# Mutating a nanobody against 4a-hydroxytetrahydrobiopterin dehydratase

The target is 4a-hydroxytetrahydrobiopterin dehydratase from Paracoccus, an enzyme of pterin cofactor recycling.

Target sequence: MNRLTAQKASAGVAQLDGWKVKDDTIMRRIKTRDFAEALRIANLAGEVAEQRNHHPEIRLGWGFCRITFTTHDAGGLTQADLDAAAALDAALAGG

Starting nanobody: QVQLVETGGGLVQAGGSLRLSCAASGNTILINRMGWYRQAPGKQRELVAAITFLDKTKYADSVQGRFTISRDNAKNAVYLQMNSLTPEDTAVYFCNARRFILINSPGAQTYWGQGTQVTVSS

Predicted structure:
């Protein structure tokens, strides 16, 4: 499991939709109409996480859902974080 | 698993309007896209409009500007407002839903309603 350099992490995140590098994580904050929509995004993220055996931190409330990936065993970002984020982007796009 | 029920079809004169509704029931939490397809006699089924639960939409060129798709997540429903109808819009309209699929989960990735007839007279 190979920790990405900052340059590689930034390049990978540029290929994603709405994700940002923050410290040793990537995160996407999605605005929603209400709490029910935020909860549905959390459920989609959970299904992506279980499918890939790579789990995010999920924070949500009324009107938002924030998904954060990092690889704790690597002490930072790995390709697994980028791949999970891309899978979530596809699920959100109806794929 | 997921059942789709269409309403709102019927007979209308050219230039008129109809509003189709489709309600999803069953295991809907992973539905991430809904939409409408249509099939005229002797033709292949074609996409009319689709919407994700984040409100990204797609329309067939032939209906752009005349049809509007919308959704109500609380009701797991999608709507198609059809304006300025012409006889070429005559078809059976099918509701469609796409489910996010898990690796090694059996079951259908997409779901279809039974369809509702729209007939536009000259």
């Amino acid at each position: 499991m190979n920790r990405l350099t900052a340059q590689k992490a930034s390049a990978g995140v540029a290929q994603l939709d709405g994700w940002k590098v923050k410290d040793d994580t990537i995160m996407r904050r999605i605005k929603t109409r209400d709490f029910a929509e935020a909860l549905r995004i959390a459920n989609l993220a959970g299904e992506v996480a279980e499918q890939r055996n790579h789990h995010p931190e999920i924070r949500l409330g009324w009107g938002f859902c924030r998904i954060t990936f990092t690889t704790h065993d690597a002490g930072g970002l790995t390709q697994a974080d980028l791949d999970a984020a891309a899978a979530l982007d596809a699920a959100l796009a109806g794929g | 698993q997921v059942q789709l029920v269409e309403t709102g079809g019927g007979l209308v004169q050219a230039g008129g309007s109809l509003r189709l509704s489709c309600a999803a029931s069953g295991n809907t939490i992973l539905i991430n896209r809904m939409g409408w397809y249509r099939q005229a006699p002797g033709k292949q089924r074609e996409l009319v409009a689709a919407i994700t639960f984040l409100d990204k939409t797609k329309y067939a060129d032939s209906v752009q500007g005349r049809f509007t798709i919308s959704r109500d997540n609380a009701k797991n429903a999608v709507y198609l407002q059809m304006n300025s109808l012409t006889p070429e819009d005559t078809a059976v309209y099918f509701c469609n839903a796409r489910r996010f699929i898990l690796i090694n989960s059996p079951g259908a990735q997409t779901y279809w309603g039974q369809g509702t007839q729209v007939t536009v007279s000259s």

The site is mostly helical. The target's I41, L44, V48, A91 and L92 form a nonpolar patch, bordered by R33, E37, R40, E47, Q51 and R52 and by the chain's end at G94 and G95. Numbering is sequential along each chain, with no antibody scheme.

All structures and outcomes here come from a prediction model, and real binding may differ. Each candidate mutates the running best, initially the starting nanobody.

## F53->L and I103->S

The binder's F53, in CDR2, rests against target I41, and its I103, in CDR3, against Q51. The predicted binding call for the pair is a large gain, and both mutations carry forward.

L53 keeps the I41 contact, S103 only grazes Q51, and framework R71 now reaches target R33. Leucine may fit more easily and serine may suit the polar rim, but their contributions cannot be separated.

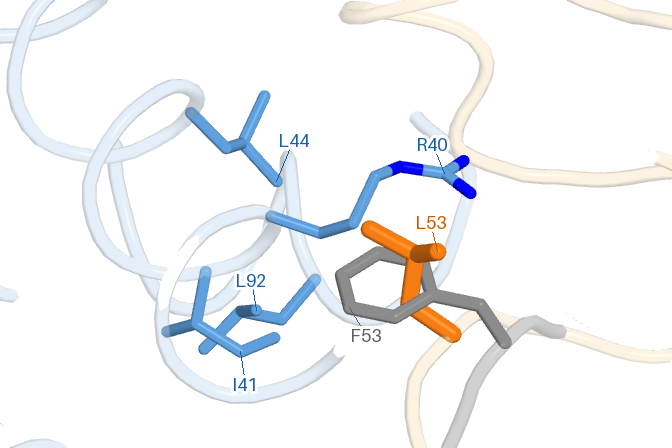
F53->L near target R40, I41, L44 and L92, with the old side chain gray, the new one orange and target residues blue. These views use one predicted model apiece and draw its polar contacts as dashes; some don't hold up in repeat predictions, and the text doesn't count them.

## N32->I and L102->K

In CDR1, N32 hydrogen-bonds to the target backbone at A91 and G95 and touches G94. CDR3's L102 lies against Q51, bonding to it through the backbone. The predicted annotation is affinity-enhancing, and both mutations join the running best.

I32 nestles against target L44, A91 and G94, while K102 merely brushes E47, E50 and Q51. Covering nonpolar surface plausibly outweighs the lost hydrogen bonds.

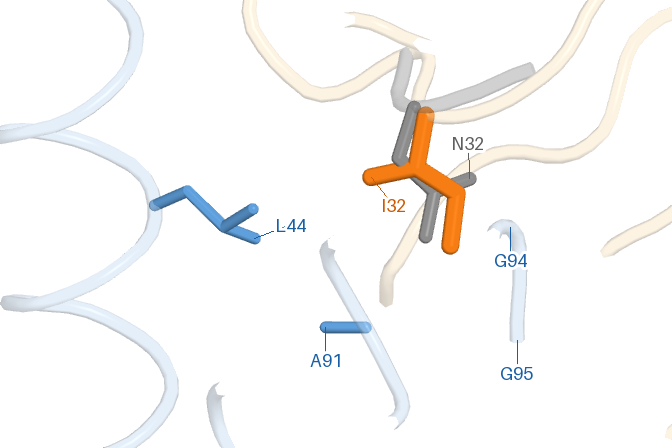
N32->I near target L44, A91, G94 and G95.

## I31->Q and L54->G

CDR1's I31 makes a backbone hydrogen bond with target R40, and CDR2's L54 leans on L92. Carrying these mutations, the binder is expected to interact far more weakly than the running best, which stays.

The model cannot place this candidate reliably. Glycine removes a hydrophobic side chain and may loosen CDR2, though either mutation could be responsible.

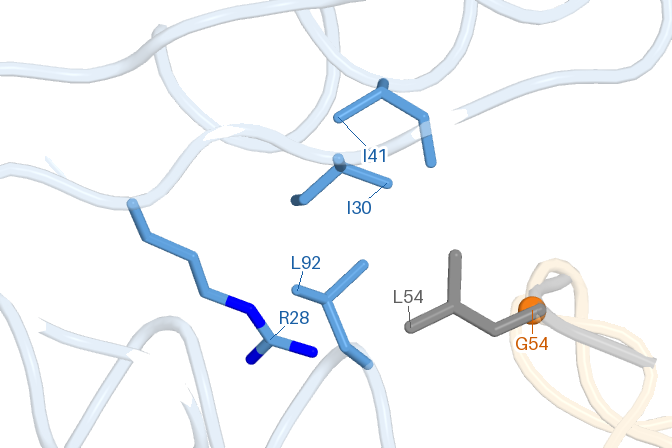
L54->G laid onto the earlier pose, near target R28, I30, I41 and L92.

## L53->M and K102->S

The binder's L53 touches target R40 and I41, while K102 skims E47, E50 and Q51. Owing to this pair, the modelled complex strengthens, and the candidate becomes the running best.

M53 reaches target L92 as well, probably helped by its long, flexible side chain. S102 hardly meets Q51, but its neighbours engage: I101 gains a backbone hydrogen bond to Q51, and S103 contacts R52. Either loop could supply the benefit.

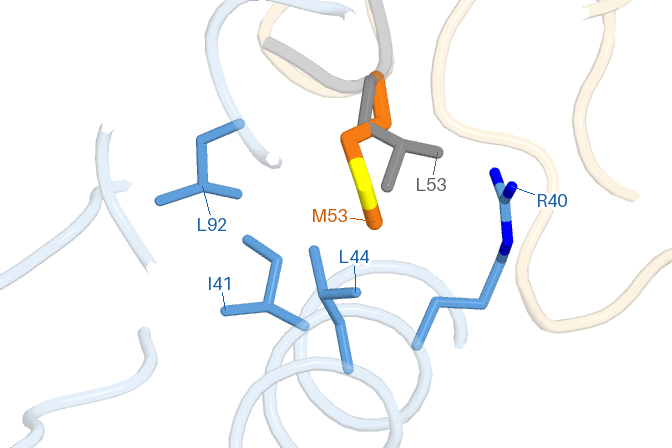
L53->M near target R40, I41, L44 and L92.

## I31->Q and N104->E

The binder's I31 bonds through its backbone to target R40, and CDR3's N104 has no lasting contact. The predicted binding call is a loss, so neither mutation is kept.

Q31 preserves the bond and E104 grazes Q51, but the I101–Q51 bond and S103–R52 contact disappear, suggesting a disturbed CDR3. Since Q31 permits a pose here, L54->G looks the likelier cause of the earlier collapse.

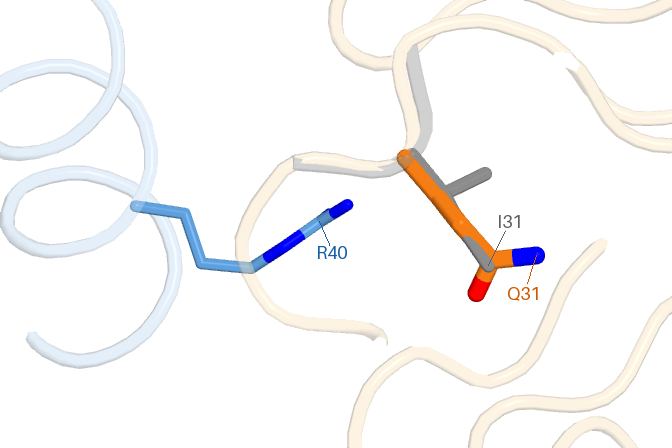
I31->Q near target R40.

## I32->D and R33->D

The binder's I32 covers target L44, A91 and G94, and the binder's R33 also touches G94. The pair is annotated as strongly affinity-reducing in the prediction and is discarded.

No dependable pose emerges. Burying a carboxylate against nonpolar residues is costly, and both aspartates may be repelled by the target's nearby C-terminus.

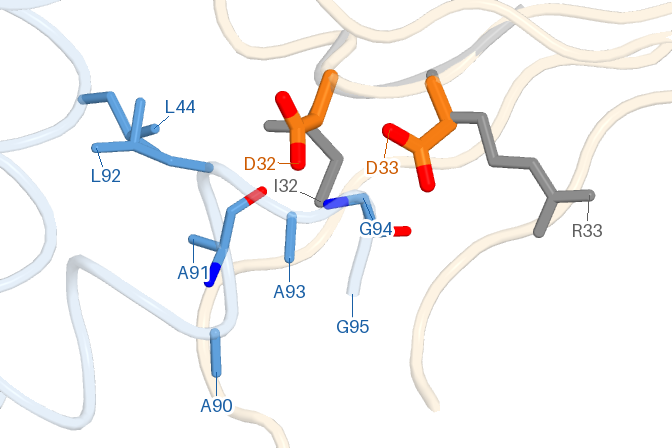
I32->D and R33->D laid onto the earlier pose, near target L44 and A90 through G95.

## L54->P and D55->K

In CDR2, L54 contacts target L92, and D55 forms a salt bridge with target R33. With these mutations, the computed interaction is much weaker than that of the running best, which stands.

The binder docks differently, with P54 against target L44 and K55 lacking a steady partner. Proline may distort the loop, while lysine would face a like charge in the original pose.

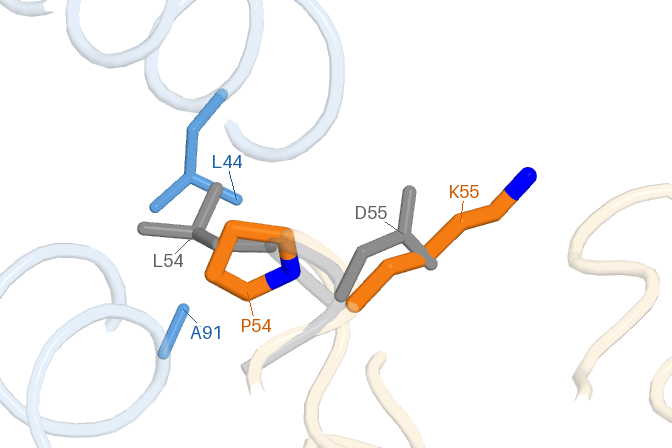
L54->P and D55->K, with the old binder laid onto the new pose, near target L44 and A91.

## L54->K and R98->K

The binder's L54 sits against target L92, and CDR3's R98 hydrogen-bonds to the backbone of G94. Owing to the two lysines, the predicted complex weakens sharply, and both are dropped.

The placement is too uncertain to read contacts from. K54 would bring charge to a nonpolar spot, and K98 may lack the reach and bonding geometry of arginine.

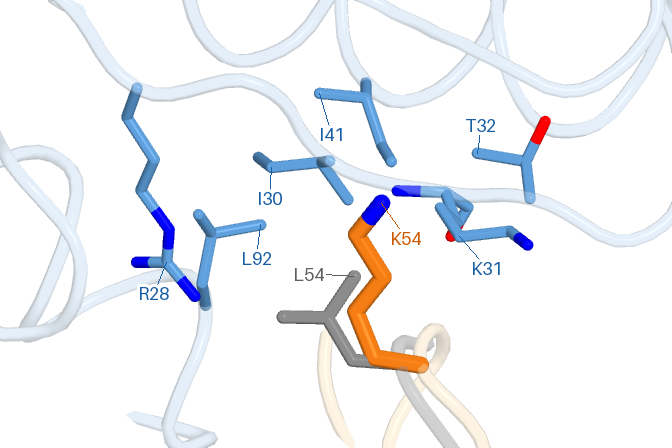
L54->K laid onto the earlier pose, near target R28, I30, K31, T32, I41 and L92.

## I101->V and P106->G

In CDR3, I101 makes a backbone hydrogen bond with target Q51, while P106 has no regular partner. The predicted binding call is essentially no change, and the running best is retained.

V101 and G106 only brush Q51, and the F100–Q51 and S103–R52 contacts go. These rim contacts therefore appear dispensable, which weakens them as an explanation for other outcomes.

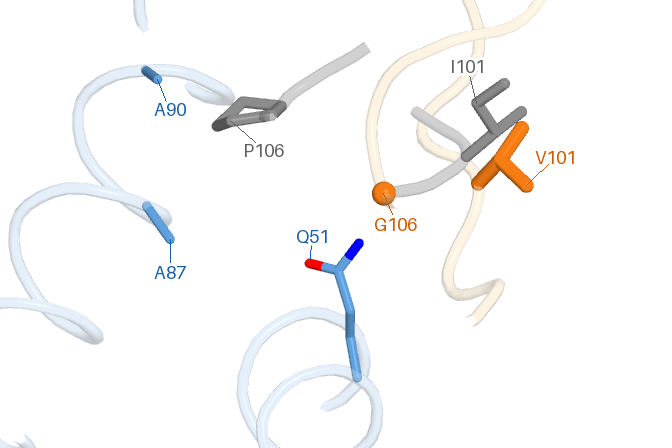
I101->V and P106->G near target Q51, A87 and A90.

## F100->S and S103->K

CDR3's F100 spans target L44, E47, V48, Q51 and A91. S103 touches R52 and makes a backbone hydrogen bond with Q51. The computed annotation is strongly affinity-reducing, so neither mutation carries forward.

The model settles on no trustworthy arrangement. Serine cannot fill the space the ring leaves, and K103 may add repulsion from target R52.

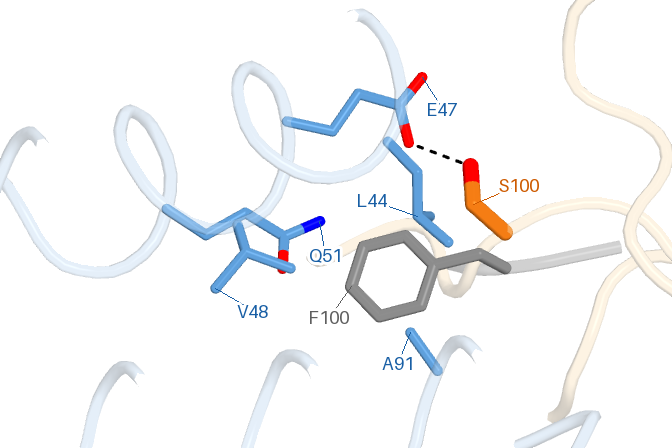
F100->S near target L44, E47, V48, Q51 and A91.

## I29->F and K56->L

CDR1's I29 rests on target N43, and CDR2's K56 grazes D17. Carrying this pair, the binder has a weaker predicted interaction than the running best, which remains in place.

F29 keeps N43 and adds a backbone hydrogen bond to R40, while L56 skims L92. Across the interface, F100, I101 and S103 lose contacts with target Q51. The bulkier ring may shift the binder, but the contacts give no clear explanation.

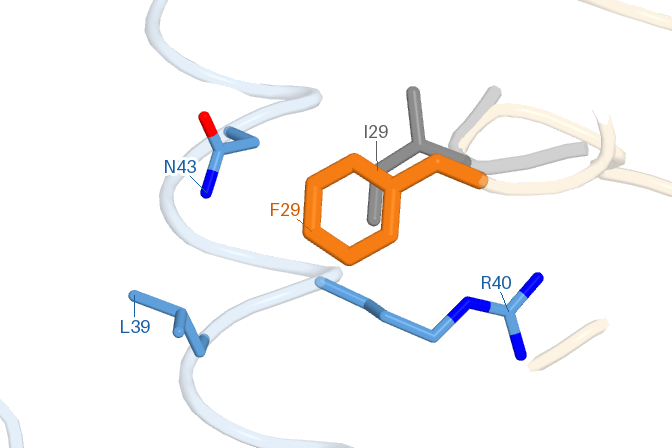
I29->F near target L39, R40 and N43.

## I32->N and S102->F

The binder's I32 lies against target L44, A91 and G94, and S102 scarcely reaches Q51. Owing to these mutations, the modelled complex weakens greatly, and the candidate is set aside.

N32 recovers its hydrogen bonds to the A91 and G95 backbone but gives up L44. F102 presses on Q51 as I101 and S103 lose their bonds to it. Both comparisons of asparagine with isoleucine favor the latter, although each also changes position 102.

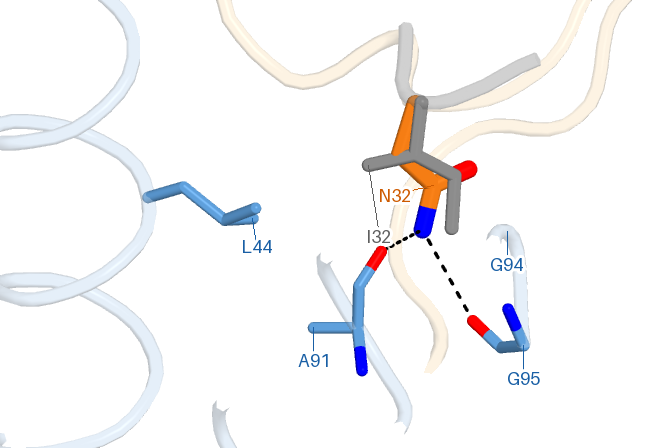
I32->N near target L44, A91, G94 and G95.

## D55->W and N104->F

The binder's D55 pairs with target R33, while N104 makes no consistent contact. The predicted binding call is about even, leaving the running best unchanged.

W55 lies against target R33 and E37 and hydrogen-bonds to E37, and F104 meets Q51 and R52. These additions may offset losing the salt bridge and the M53–L92 contact.

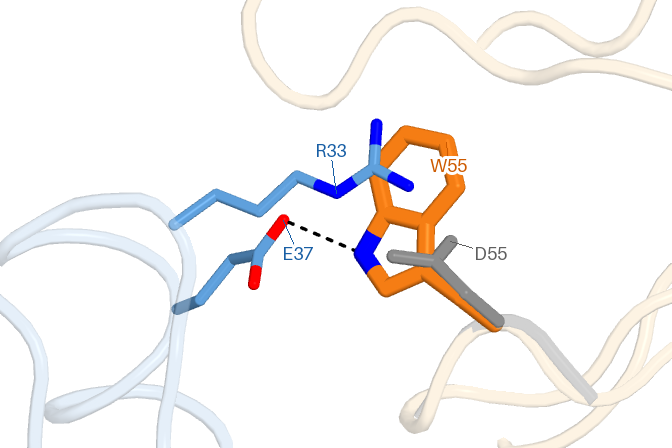
D55->W near target R33 and E37.

## R98->L and F100->V

The binder's R98 bonds to the target's G94 backbone, and F100 covers L44, E47, V48, Q51 and A91. The expected annotation is strongly affinity-reducing, and both mutations are dropped.

L98 only grazes G94 and G95, and V100 retains just L44. The binder's R33 takes up a bond to G94, apparently without compensating. Hydrophobicity alone seems insufficient at position 100, though L98 may share the blame.

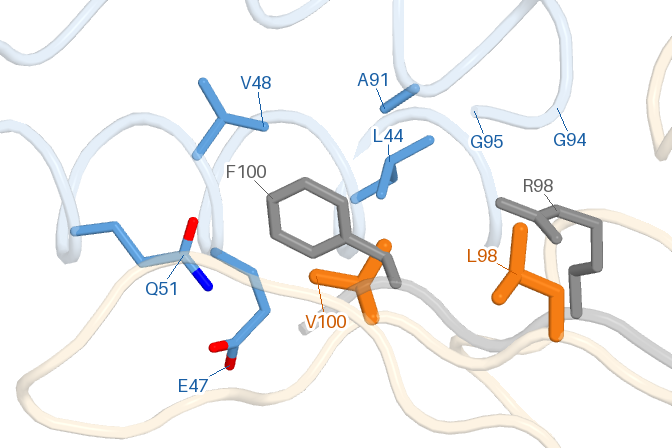
F100->V and R98->L near target L44, E47, V48, Q51, A91, G94 and G95.

## L30->D and M53->L

CDR1's L30 contacts target L44 and E47, while M53 reaches R40, I41 and L92. With this pair, the predicted interaction falls far below that of the running best, which is kept.

D30 leaves both partners and just brushes N43, and L53 loses L92. Because earlier running bests accommodate L53, aspartate is the stronger suspect: it removes nonpolar cover and brings negative charge near target E47.

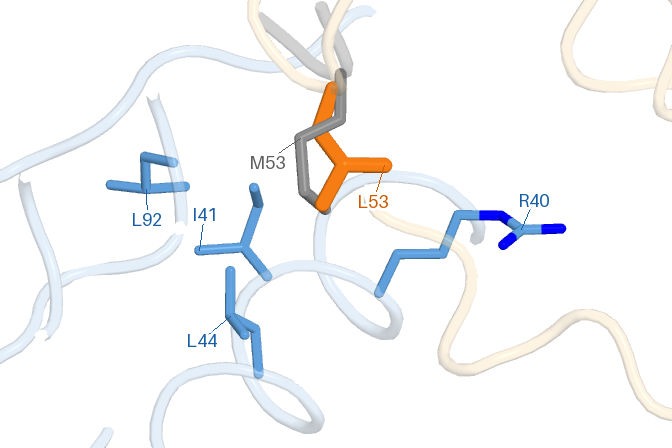
M53->L near target R40, I41, L44 and L92.

## I31->V and D55->E

The binder's I31 has its backbone bond to target R40, and D55 its salt bridge to target R33. Owing to these mutations, the computed complex weakens, and neither is adopted.

Both interactions survive, but E55 approaches the like-charged target E37, and M53 loses L92. The longer acid may strain CDR2, though V31 could also contribute.

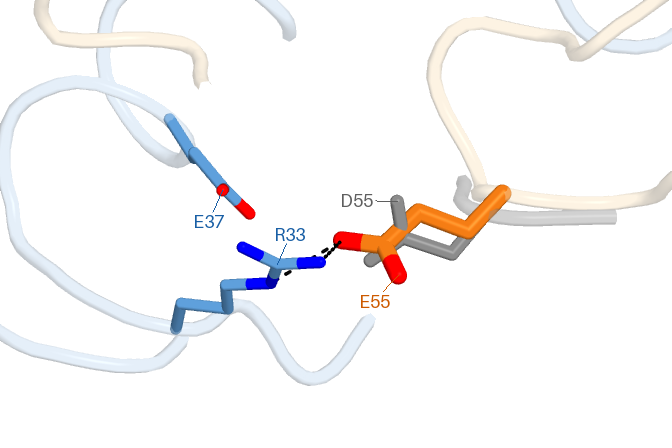
D55->E near target R33 and E37.

## The final design and what the target wants

The overall best carries N32->I, F53->M, L102->S and I103->S. Its interface is confidently modelled, and its predicted binding is far better than the starting nanobody's.

Final sequence: QVQLVETGGGLVQAGGSLRLSCAASGNTILIIRMGWYRQAPGKQRELVAAITMLDKTKYADSVQGRFTISRDNAKNAVYLQMNSLTPEDTAVYFCNARRFISSNSPGAQTYWGQGTQVTVSS

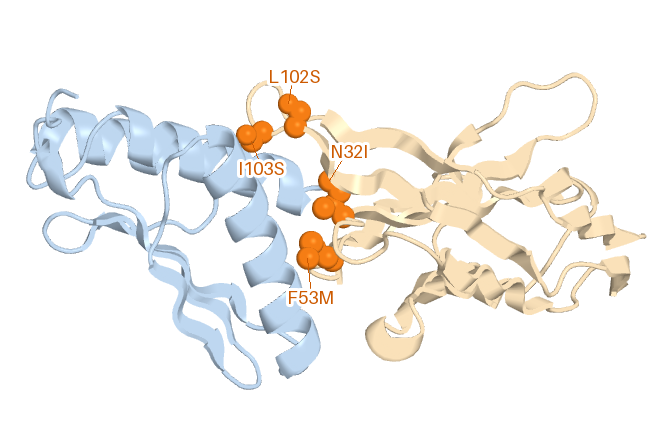
The final complex, with the target pale blue, the binder pale orange and side chains that differ from the start as orange spheres.

Because mutations come in pairs, preferences at single positions are inferences. The predictions favor hydrophobic cover from all three binder loops: L30 and I32 at target L44, M53 across I41 and L92, L54 on L92, and the large ring of F100 over L44, V48 and A91.

Around that core, they favor keeping the binder's R98 at the target's G94 backbone, I31 beside R40, and framework R71 paired with E37. Facing target R33, position 55 suits aspartate, with tryptophan an apparent alternative. Small serines suit positions 102 and 103 near target Q51 and R52, where extra contacts do not guarantee a predicted gain.

The predictions argue against charge at binder positions 30, 32 and 54, glycine or proline at 54, a smaller side chain at 100, and lysine or glutamate at 55.